# Refining a minibinder against a DUF6950 domain-containing protein

The target is a DUF6950 domain-containing protein.

Target sequence: MTRFSFWRPALAAYFDSVKDREFAWGTHDCALFSAGGVEAMTGIDFAAGYRGRYSSLAGGLRLLRAEGFATHADLAAKHFAEIHPSQAQVGDIAAIRADDAGLYALGLVQGARILFLSVEGGIGSSDLLSAERAFRI

Starting binder: NPLTEAERRALEQGRNELYAELRRRGFPVRDGELSAETRARVRAHPELGPELRALEHVARRRRQ

This is the structural model for those sequences.
């Protein structure tokens, strides 16, 4: 699968459309924010089966693991080629360790930064070099 | 925020490329436009629909 030829304005419009959206597990969270960006660029929603089906982190992880995925990064790996984070480009997915238990937060690469949805709301950023995994979109 | 010049050009190019593909597949495109019937057929198409819907969504946001 490849990006639409107009993926750059599509991604820009996506960020604008979600910049003020309230954080909510199962409708607008770190994984669904990233999946929404991928859908804007490609037409593929790798999280389609999860939207609206959970209301907590634990609920989302239970659904993920019931389908045989240990982490959100493994779900992304089903759909997209894994690459080294140093090779990630704008619009790619990066995974940053979210805790010591091996959970990942997914974000969208924007140059040297990764954009992610903060639990406190709004779009935050982190250094791309802090990512452990990345996926070519 | 309004689209940059580069983004506006990418949208125009993407539209032109998609409409050229529609013509190649036999969908009627007259004066760079789709009739309501053709648009509905294309939007329902498994391969072409997602792209047309995305393109129109981005274009619609420019008109706020």
């Amino acid at each position: 699968m490849t990006r639409f030829s107009f993926w750059r304005p599509a991604l820009a419009a996506y960020f604008d459309s979600v910049k003020d959206r309230e954080f909510a597990w199962g409708t607008h969270d770190c994984a669904l924010f990233s999946a929404g960006g991928v859908e804007a660029m490609t037409g593929i929603d790798f999280a389609a089966g999860y939207r609206g089906r959970y209301s907590s982190l634990a609920g989302g992880l239970r659904l993920l693991r019931a389908e045989g995925f240990a982490t959100h990064a493994d779900l992304a790996a089903k759909h997209f080629a894994e690459i080294h984070p140093s090779q990630a480009q704008v619009g790619d997915i990066a995974a940053i360790r979210a805790d010591d238990a091996g959970l990942y937060a997914l974000g969208l690469v924007q140059g040297a930064r990764i954009l992610f949805l903060s639990v406190e709301g709004g779009i935050g950023s982190s250094d791309l070099l802090s990512a452990e995994r990345a996926f070519r979109i | 925020n309004p689209l940059t010049e580069a983004e506006r050009r990418a949208l125009e190019q993407g539209r032109n490329e998609l409409y050229a593909e529609l013509r190649r597949r036999g969908f009627p495109v007259r004066d760079g436009e789709l009739s309501a019937e053709t648009r509905a057929r294309v939007r329902a198409h498994p391969e072409l629909g997602p792209e047309l819907r995305a393109l129109e969504h981005v274009a619609r946001r420019r008109r706020q």

Nothing here is measured in an assay: all structures and all effects on binding are a model's predictions.

## 1. Positions 57 and 61

What happens with H to R at position 57 and R to S at position 61, both in the binder's third helix? H57 has no steady partner, while R61 rests on target A13 and S17.

The variant is a better predicted binder and becomes the working design. R57 makes no lasting contact, S61 only grazes A13, and binder E17 loses its hydrogen bond to target S5. These contacts do not explain the gain, and neither substitution can be credited alone.

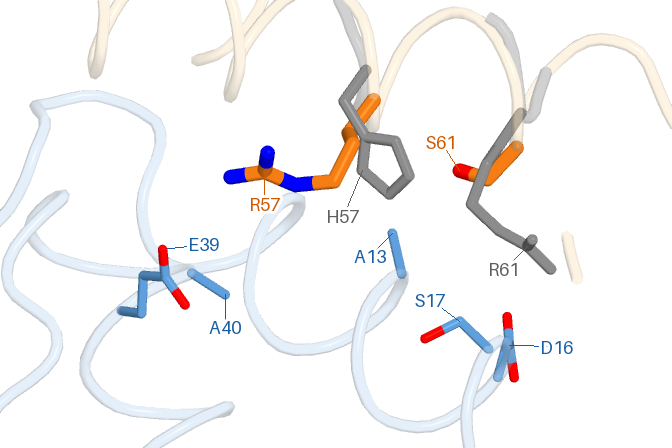
H to R at position 57 and R to S at position 61, old side chains gray and new ones orange, with target A13, D16, S17, E39 and A40 in blue. Throughout, dashed lines are the polar contacts of just the one model drawn; the text follows the consensus of the predictions, so the two can differ.

## 2. Positions 7 and 50

How does the binder fare with E to A at position 7 and P to E at position 50? E7, in the first helix, lies against target P9; P50, in the third, brushes target F4 and G43.

The result is a large predicted loss, so neither is kept. The binder cannot be placed reliably, leaving the cause open.

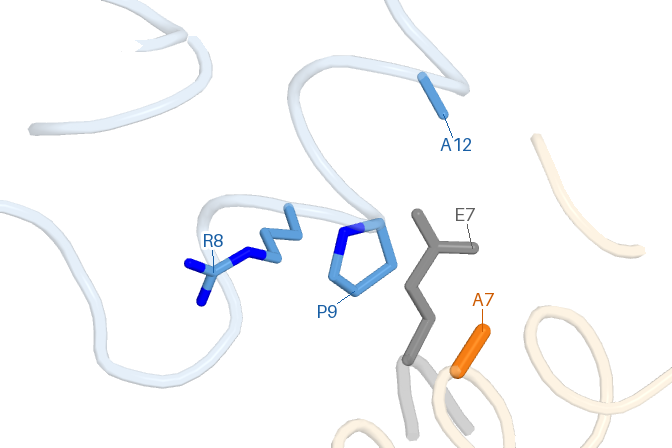
E to A at position 7, overlaid on the earlier pose, with target R8, P9 and A12.

## 3. Positions 50 and 55

What follows from P to Y at position 50 with L to V at position 55? In the third helix, P50 skims target F4 and G43, and L55 leans on target F6.

The pair is predicted to diminish binding sharply and is dropped. No dependable binding arrangement emerges. Tyrosine may crowd the interface, or the shorter valine may fall short of F6.

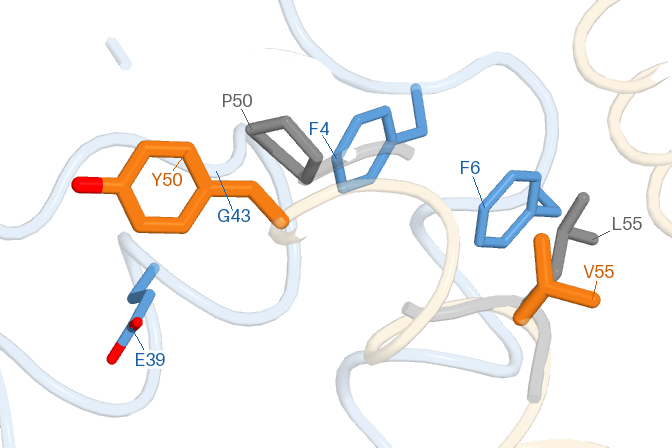
P to Y at position 50 and L to V at position 55, with target F4, F6, E39 and G43.

## 4. Position 58

What does V to F at position 58 do? This third-helix valine sits against P9 and A10 of a target helix.

The variant is a far poorer predicted binder, and valine stays. Its position on the target is uncertain, but a phenyl ring is probably too bulky where the two helices meet.

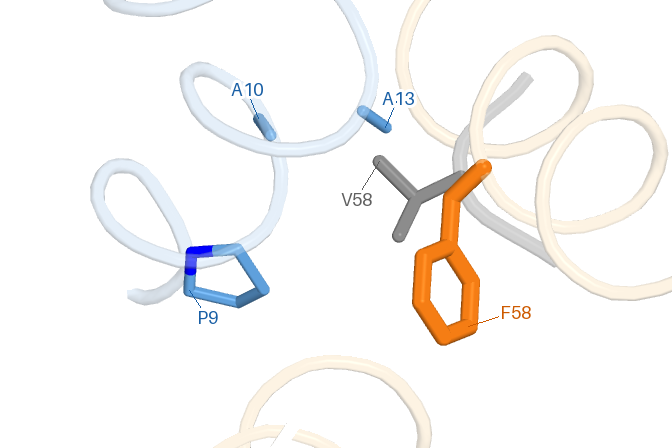
V to F at position 58, with target P9, A10 and A13.

## 5. Position 51

What is the effect of E to W at position 51? The glutamate, in the third helix, lies against F4 and F6 of a target loop.

This brings a predicted gain, and W51 joins the working design. It meets the same phenylalanines, which likely suit an aromatic ring better than a charged group. Binder A10 and G14 also gain backbone hydrogen bonds to target S5, and binder P50 settles against target G43.

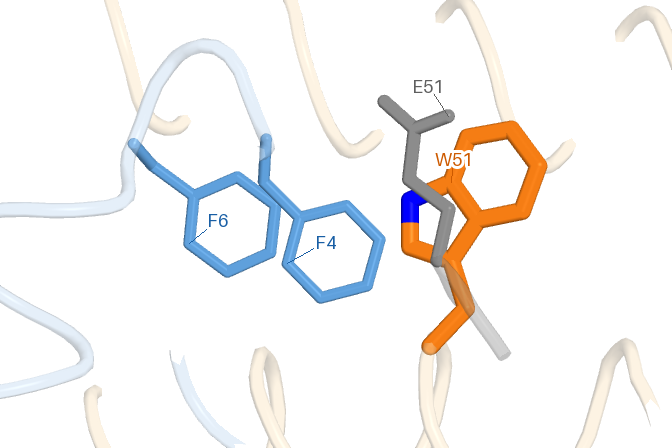
E to W at position 51, with target F4 and F6.

## 6. Positions 50 and 62

What about P to L at position 50 with R to F at position 62, both in the third helix? P50 now contacts target E39 and G43, whereas R62 has no regular partner.

A large predicted loss follows, and both are discarded. F62 reaches target A13, but L50 hardly meets target F4 and G43. Binder R53 loses its salt bridge to E39, and the backbone bonds to target S5 give way to a bond from binder E17. Compact, rigid proline may help seat this end of the helix, though its role is not isolated.

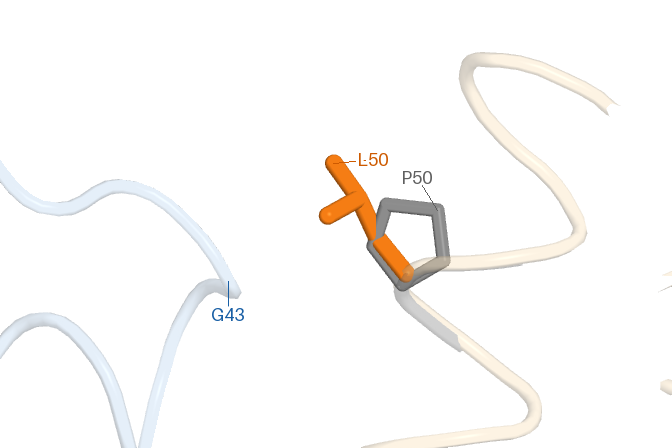
P to L at position 50, with the old binder overlaid on the new pose beside target G43.

## 7. Position 10

How does A to R at position 10 play out? This first-helix alanine touches target F6 and makes a backbone hydrogen bond to target S5.

It is predicted to diminish binding, so alanine remains. R10 keeps that bond but rests on S5 instead of F6, and binder G14 loses its own bond to S5. A small side chain probably lets the helix lie closer to this loop.

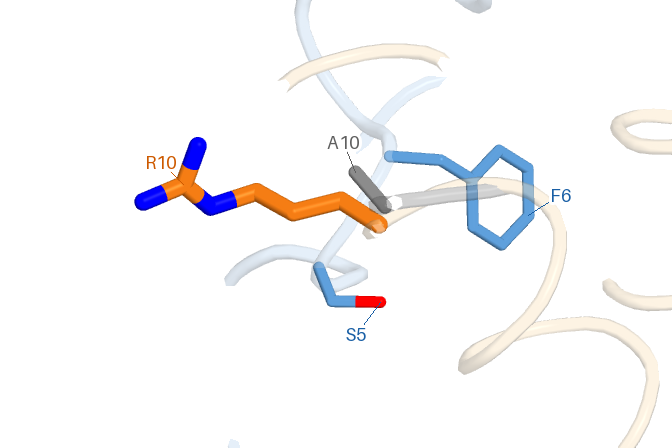
A to R at position 10, with target S5 and F6.

## 8. Position 45

What comes of H to D at position 45? H45 sits in a binder loop without steady target contact.

Predicted binding is essentially unchanged, and the working design keeps histidine. D45 finds no partner either, which likely explains why the added charge matters little.

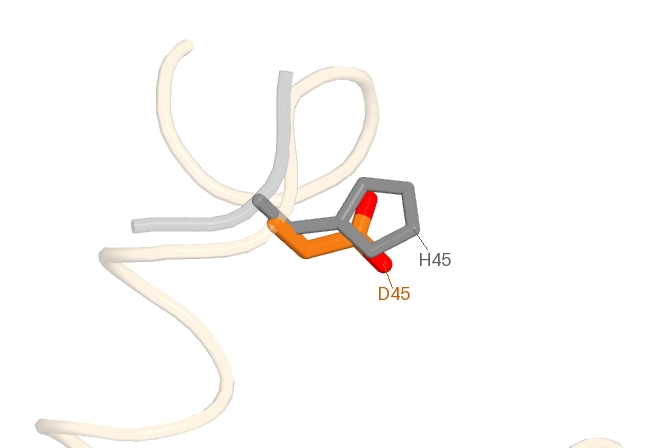
H to D at position 45, with no target residue near enough to draw.

## 9. Positions 33 and 61

What do E to R at position 33 and S to Y at position 61 do together? E33, in a loop, has no lasting target contact; S61, in the third helix, grazes target A13 and D16.

They are predicted to boost binding, and both are carried forward. R33 remains unengaged, while Y61 covers target A12, A13 and D16. Binder V58 gains contact with target F6 as binder L11 loses it, and a bond from binder E17 replaces the backbone bonds to target S5. A broad ring plausibly suits the two small alanines, although this pair cannot settle the credit.

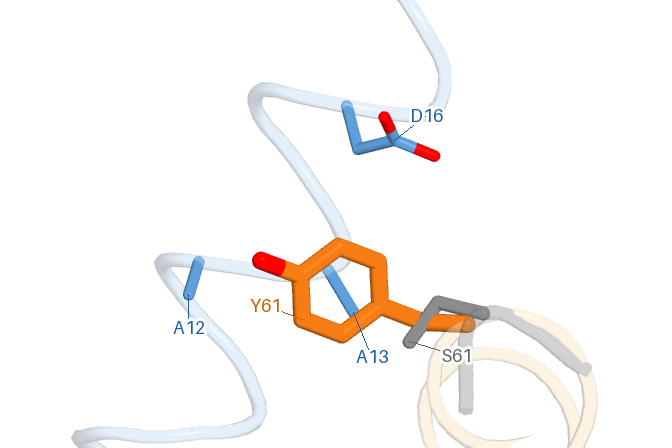
S to Y at position 61, with target A12, A13 and D16.

## 10. Position 17

How does the binder respond to E to P at position 17? From the first helix, E17 hydrogen-bonds to target S5.

The predicted loss is large, and glutamate is retained. The model finds no convincing placement. Proline cannot supply that side-chain bond and tends to disrupt helices, so either effect could be responsible.

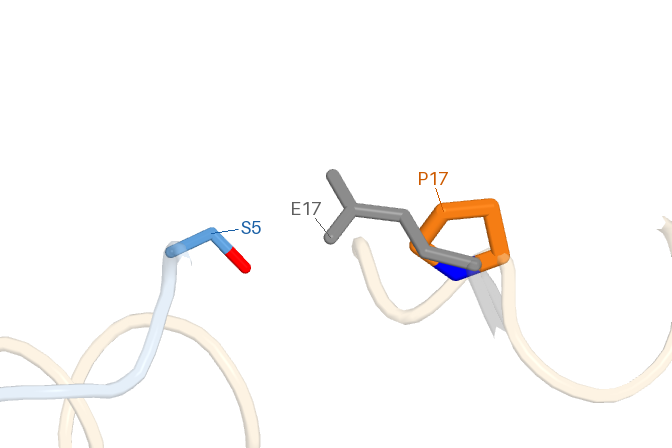
E to P at position 17, overlaid on the earlier pose, with target S5.

## 11. Positions 53 and 57

What results from R to L at position 53 and R to V at position 57? Along the third helix, R53 forms a salt bridge with target E39, and R57 now lies across target A13, Y14 and S17.

This is a much poorer predicted binder, so both arginines stay. L53 has no steady contact, V57 scarcely reaches A13, and the binder shifts, gaining a salt bridge from its R62 to target D16 but losing the bond to target S5. The shorter, uncharged side chains probably lack the reach or charge this patch favors.

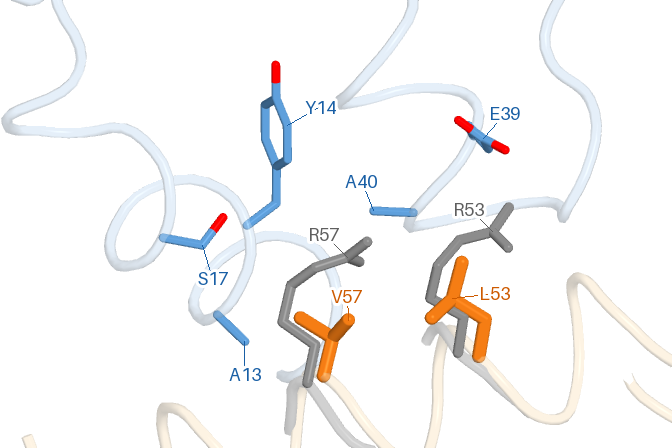
R to L at position 53 and R to V at position 57, with target A13, Y14, S17, E39 and A40.

## 12. Position 54

What happens with A to I at position 54? This third-helix alanine nestles against target F4 and F6.

Predicted binding stays about level, and alanine is kept. I54 holds both contacts and adds target E39 and A40, but binder R57 loses target A13 and S17. The changes may cancel out.

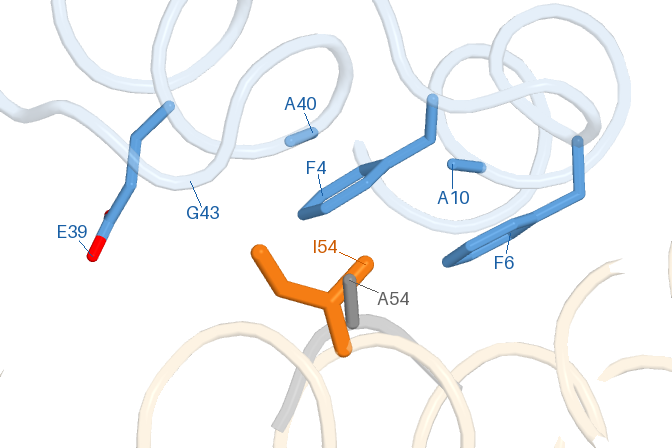
A to I at position 54, with target residues including F4, F6, E39 and A40.

## 13. Position 61

What does Y to R at position 61, a return to the starting residue, do? Y61 lies over target A12, A13 and D16.

It gives a predicted loss, and tyrosine remains. R61 touches the same residues and adds a salt bridge to D16, yet binder Q64 loses its hydrogen bond to D16, and binder R57 and V58 lose some packing. The ring seems to fit this surface better than a flexible chain, even one with a complementary charge.

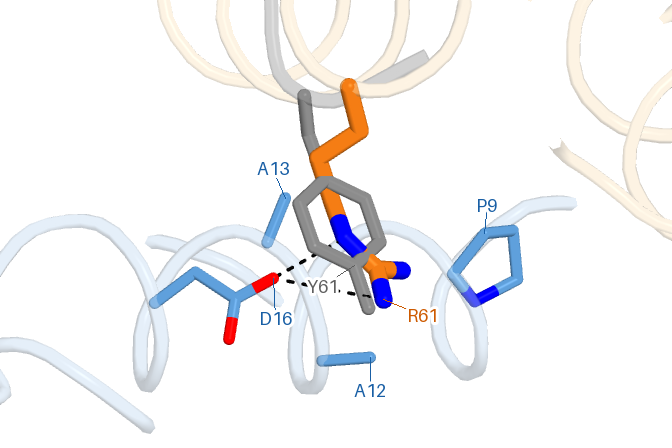
Y to R at position 61, with target P9, A12, A13 and D16.

## 14. Position 57

And what of R to H at position 57, also a return to the starting residue? R57 stretches over target A13, Y14 and S17.

Binding is predicted to diminish greatly, so arginine stays. H57 reaches only A13. Nearby, binder Y61 trades target A12 for S17, and binder Q64 loses its bond to target D16. Arginine's length, and perhaps its charge, appears to matter here.

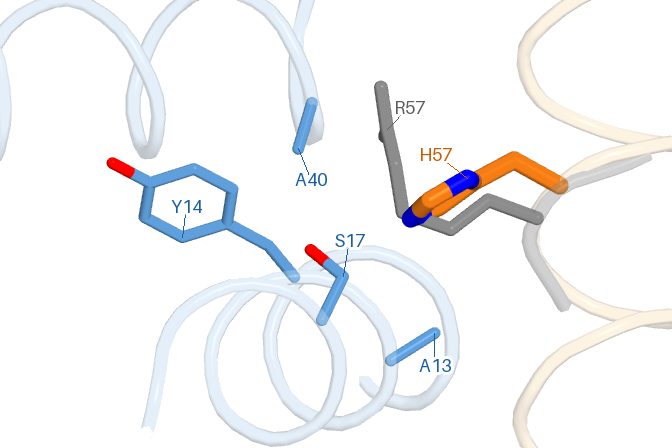
R to H at position 57, with target A13, Y14, S17 and A40.

## 15. Positions 17 and 54

How do E to K at position 17 and A to E at position 54 fare? E17 bonds to target S5, and A54 touches target F4 and F6.

Together they cause a large predicted loss and are set aside. No trustworthy complex is obtained. Lysine may upset the S5 bond, or glutamate may bury a charge against the aromatic rings.

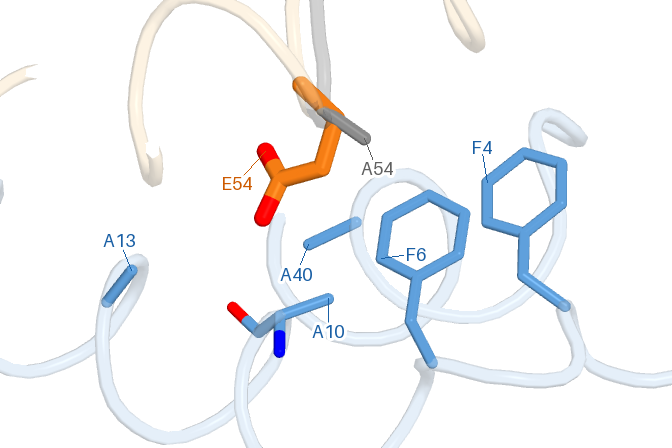
A to E at position 54, overlaid on the earlier pose, with target F4, F6, A10, A13 and A40.

## 16. Position 54

What is the effect of A to Y at position 54? The alanine's methyl group sits against target F4 and F6.

The variant is a far poorer predicted binder and is not adopted. Its contacts cannot be modelled reliably. Since isoleucine is tolerated, the space probably takes a medium nonpolar side chain but not a large ring.

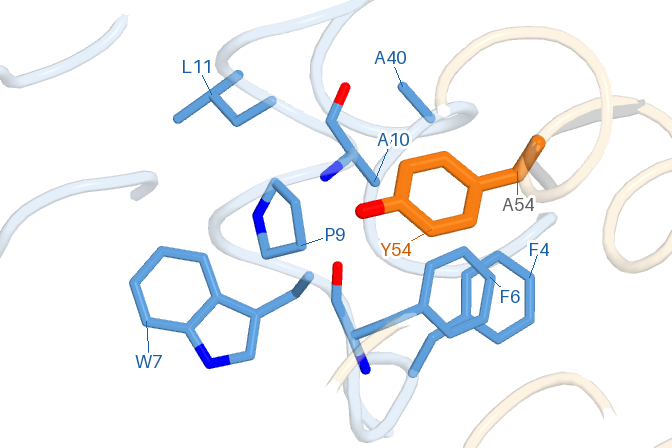
A to Y at position 54, overlaid on the earlier pose, with target residues including F4, F6, A10 and A40.

## 17. Position 11

What follows from L to Y at position 11? This first-helix leucine only brushes target F6.

There is a predicted gain, and Y11 enters the working design. It touches target F6 and P9 lightly. Binder A10 gains contact with P9, while binder R57 loses target A13 and binder V58 loses F6. The ring may adjust how the first helix sits, but the contacts offer no clear explanation.

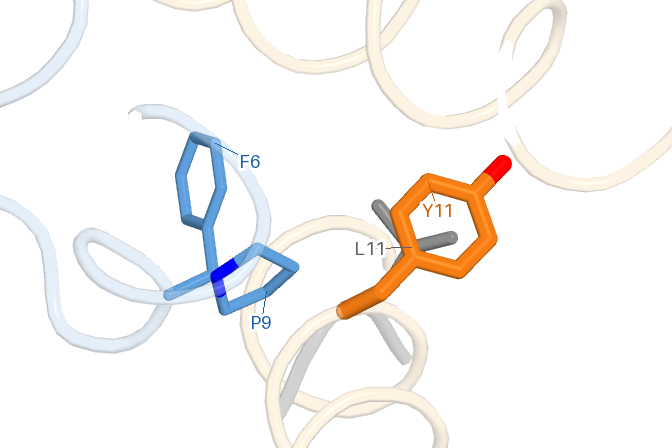
L to Y at position 11, with target F6 and P9.

## What this target wants

The best design overall: NPLTEAERRAYEQGRNELYAELRRRGFPVRDGRLSAETRARVRAHPELGPWLRALERVARYRRQ

It carries Y11, R33, W51, R57 and Y61 and is a far better predicted binder than the start, with a confidently modelled interface.

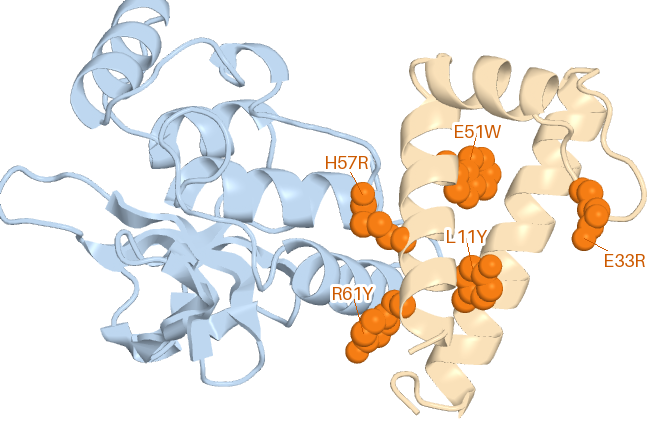
The final complex, with the target pale blue, the binder pale orange and side chains that differ from the start as orange spheres.

The predictions favor an interface carried mainly by the binder's third helix. Target F4 and F6 suit nonpolar partners: a large aromatic at binder position 51 and alanine or isoleucine at 54, with L55 alongside. The target helix favors compact valine at 58, long arginine at 57, and tyrosine at 61 over target A12, A13 and D16. In the binder's first helix, alanine is preferred at 10 and tyrosine at 11. Polar links run from binder E17, R53 and Q64 to target S5, E39 and D16, respectively.

The predictions disfavor bulky rings at 54 or 58, arginine at 10, proline at 17 and shorter side chains at 57. Replacing binder E7, P50, R53 or L55, or putting a charge at 54, also looks risky, though each is tested only alongside another substitution.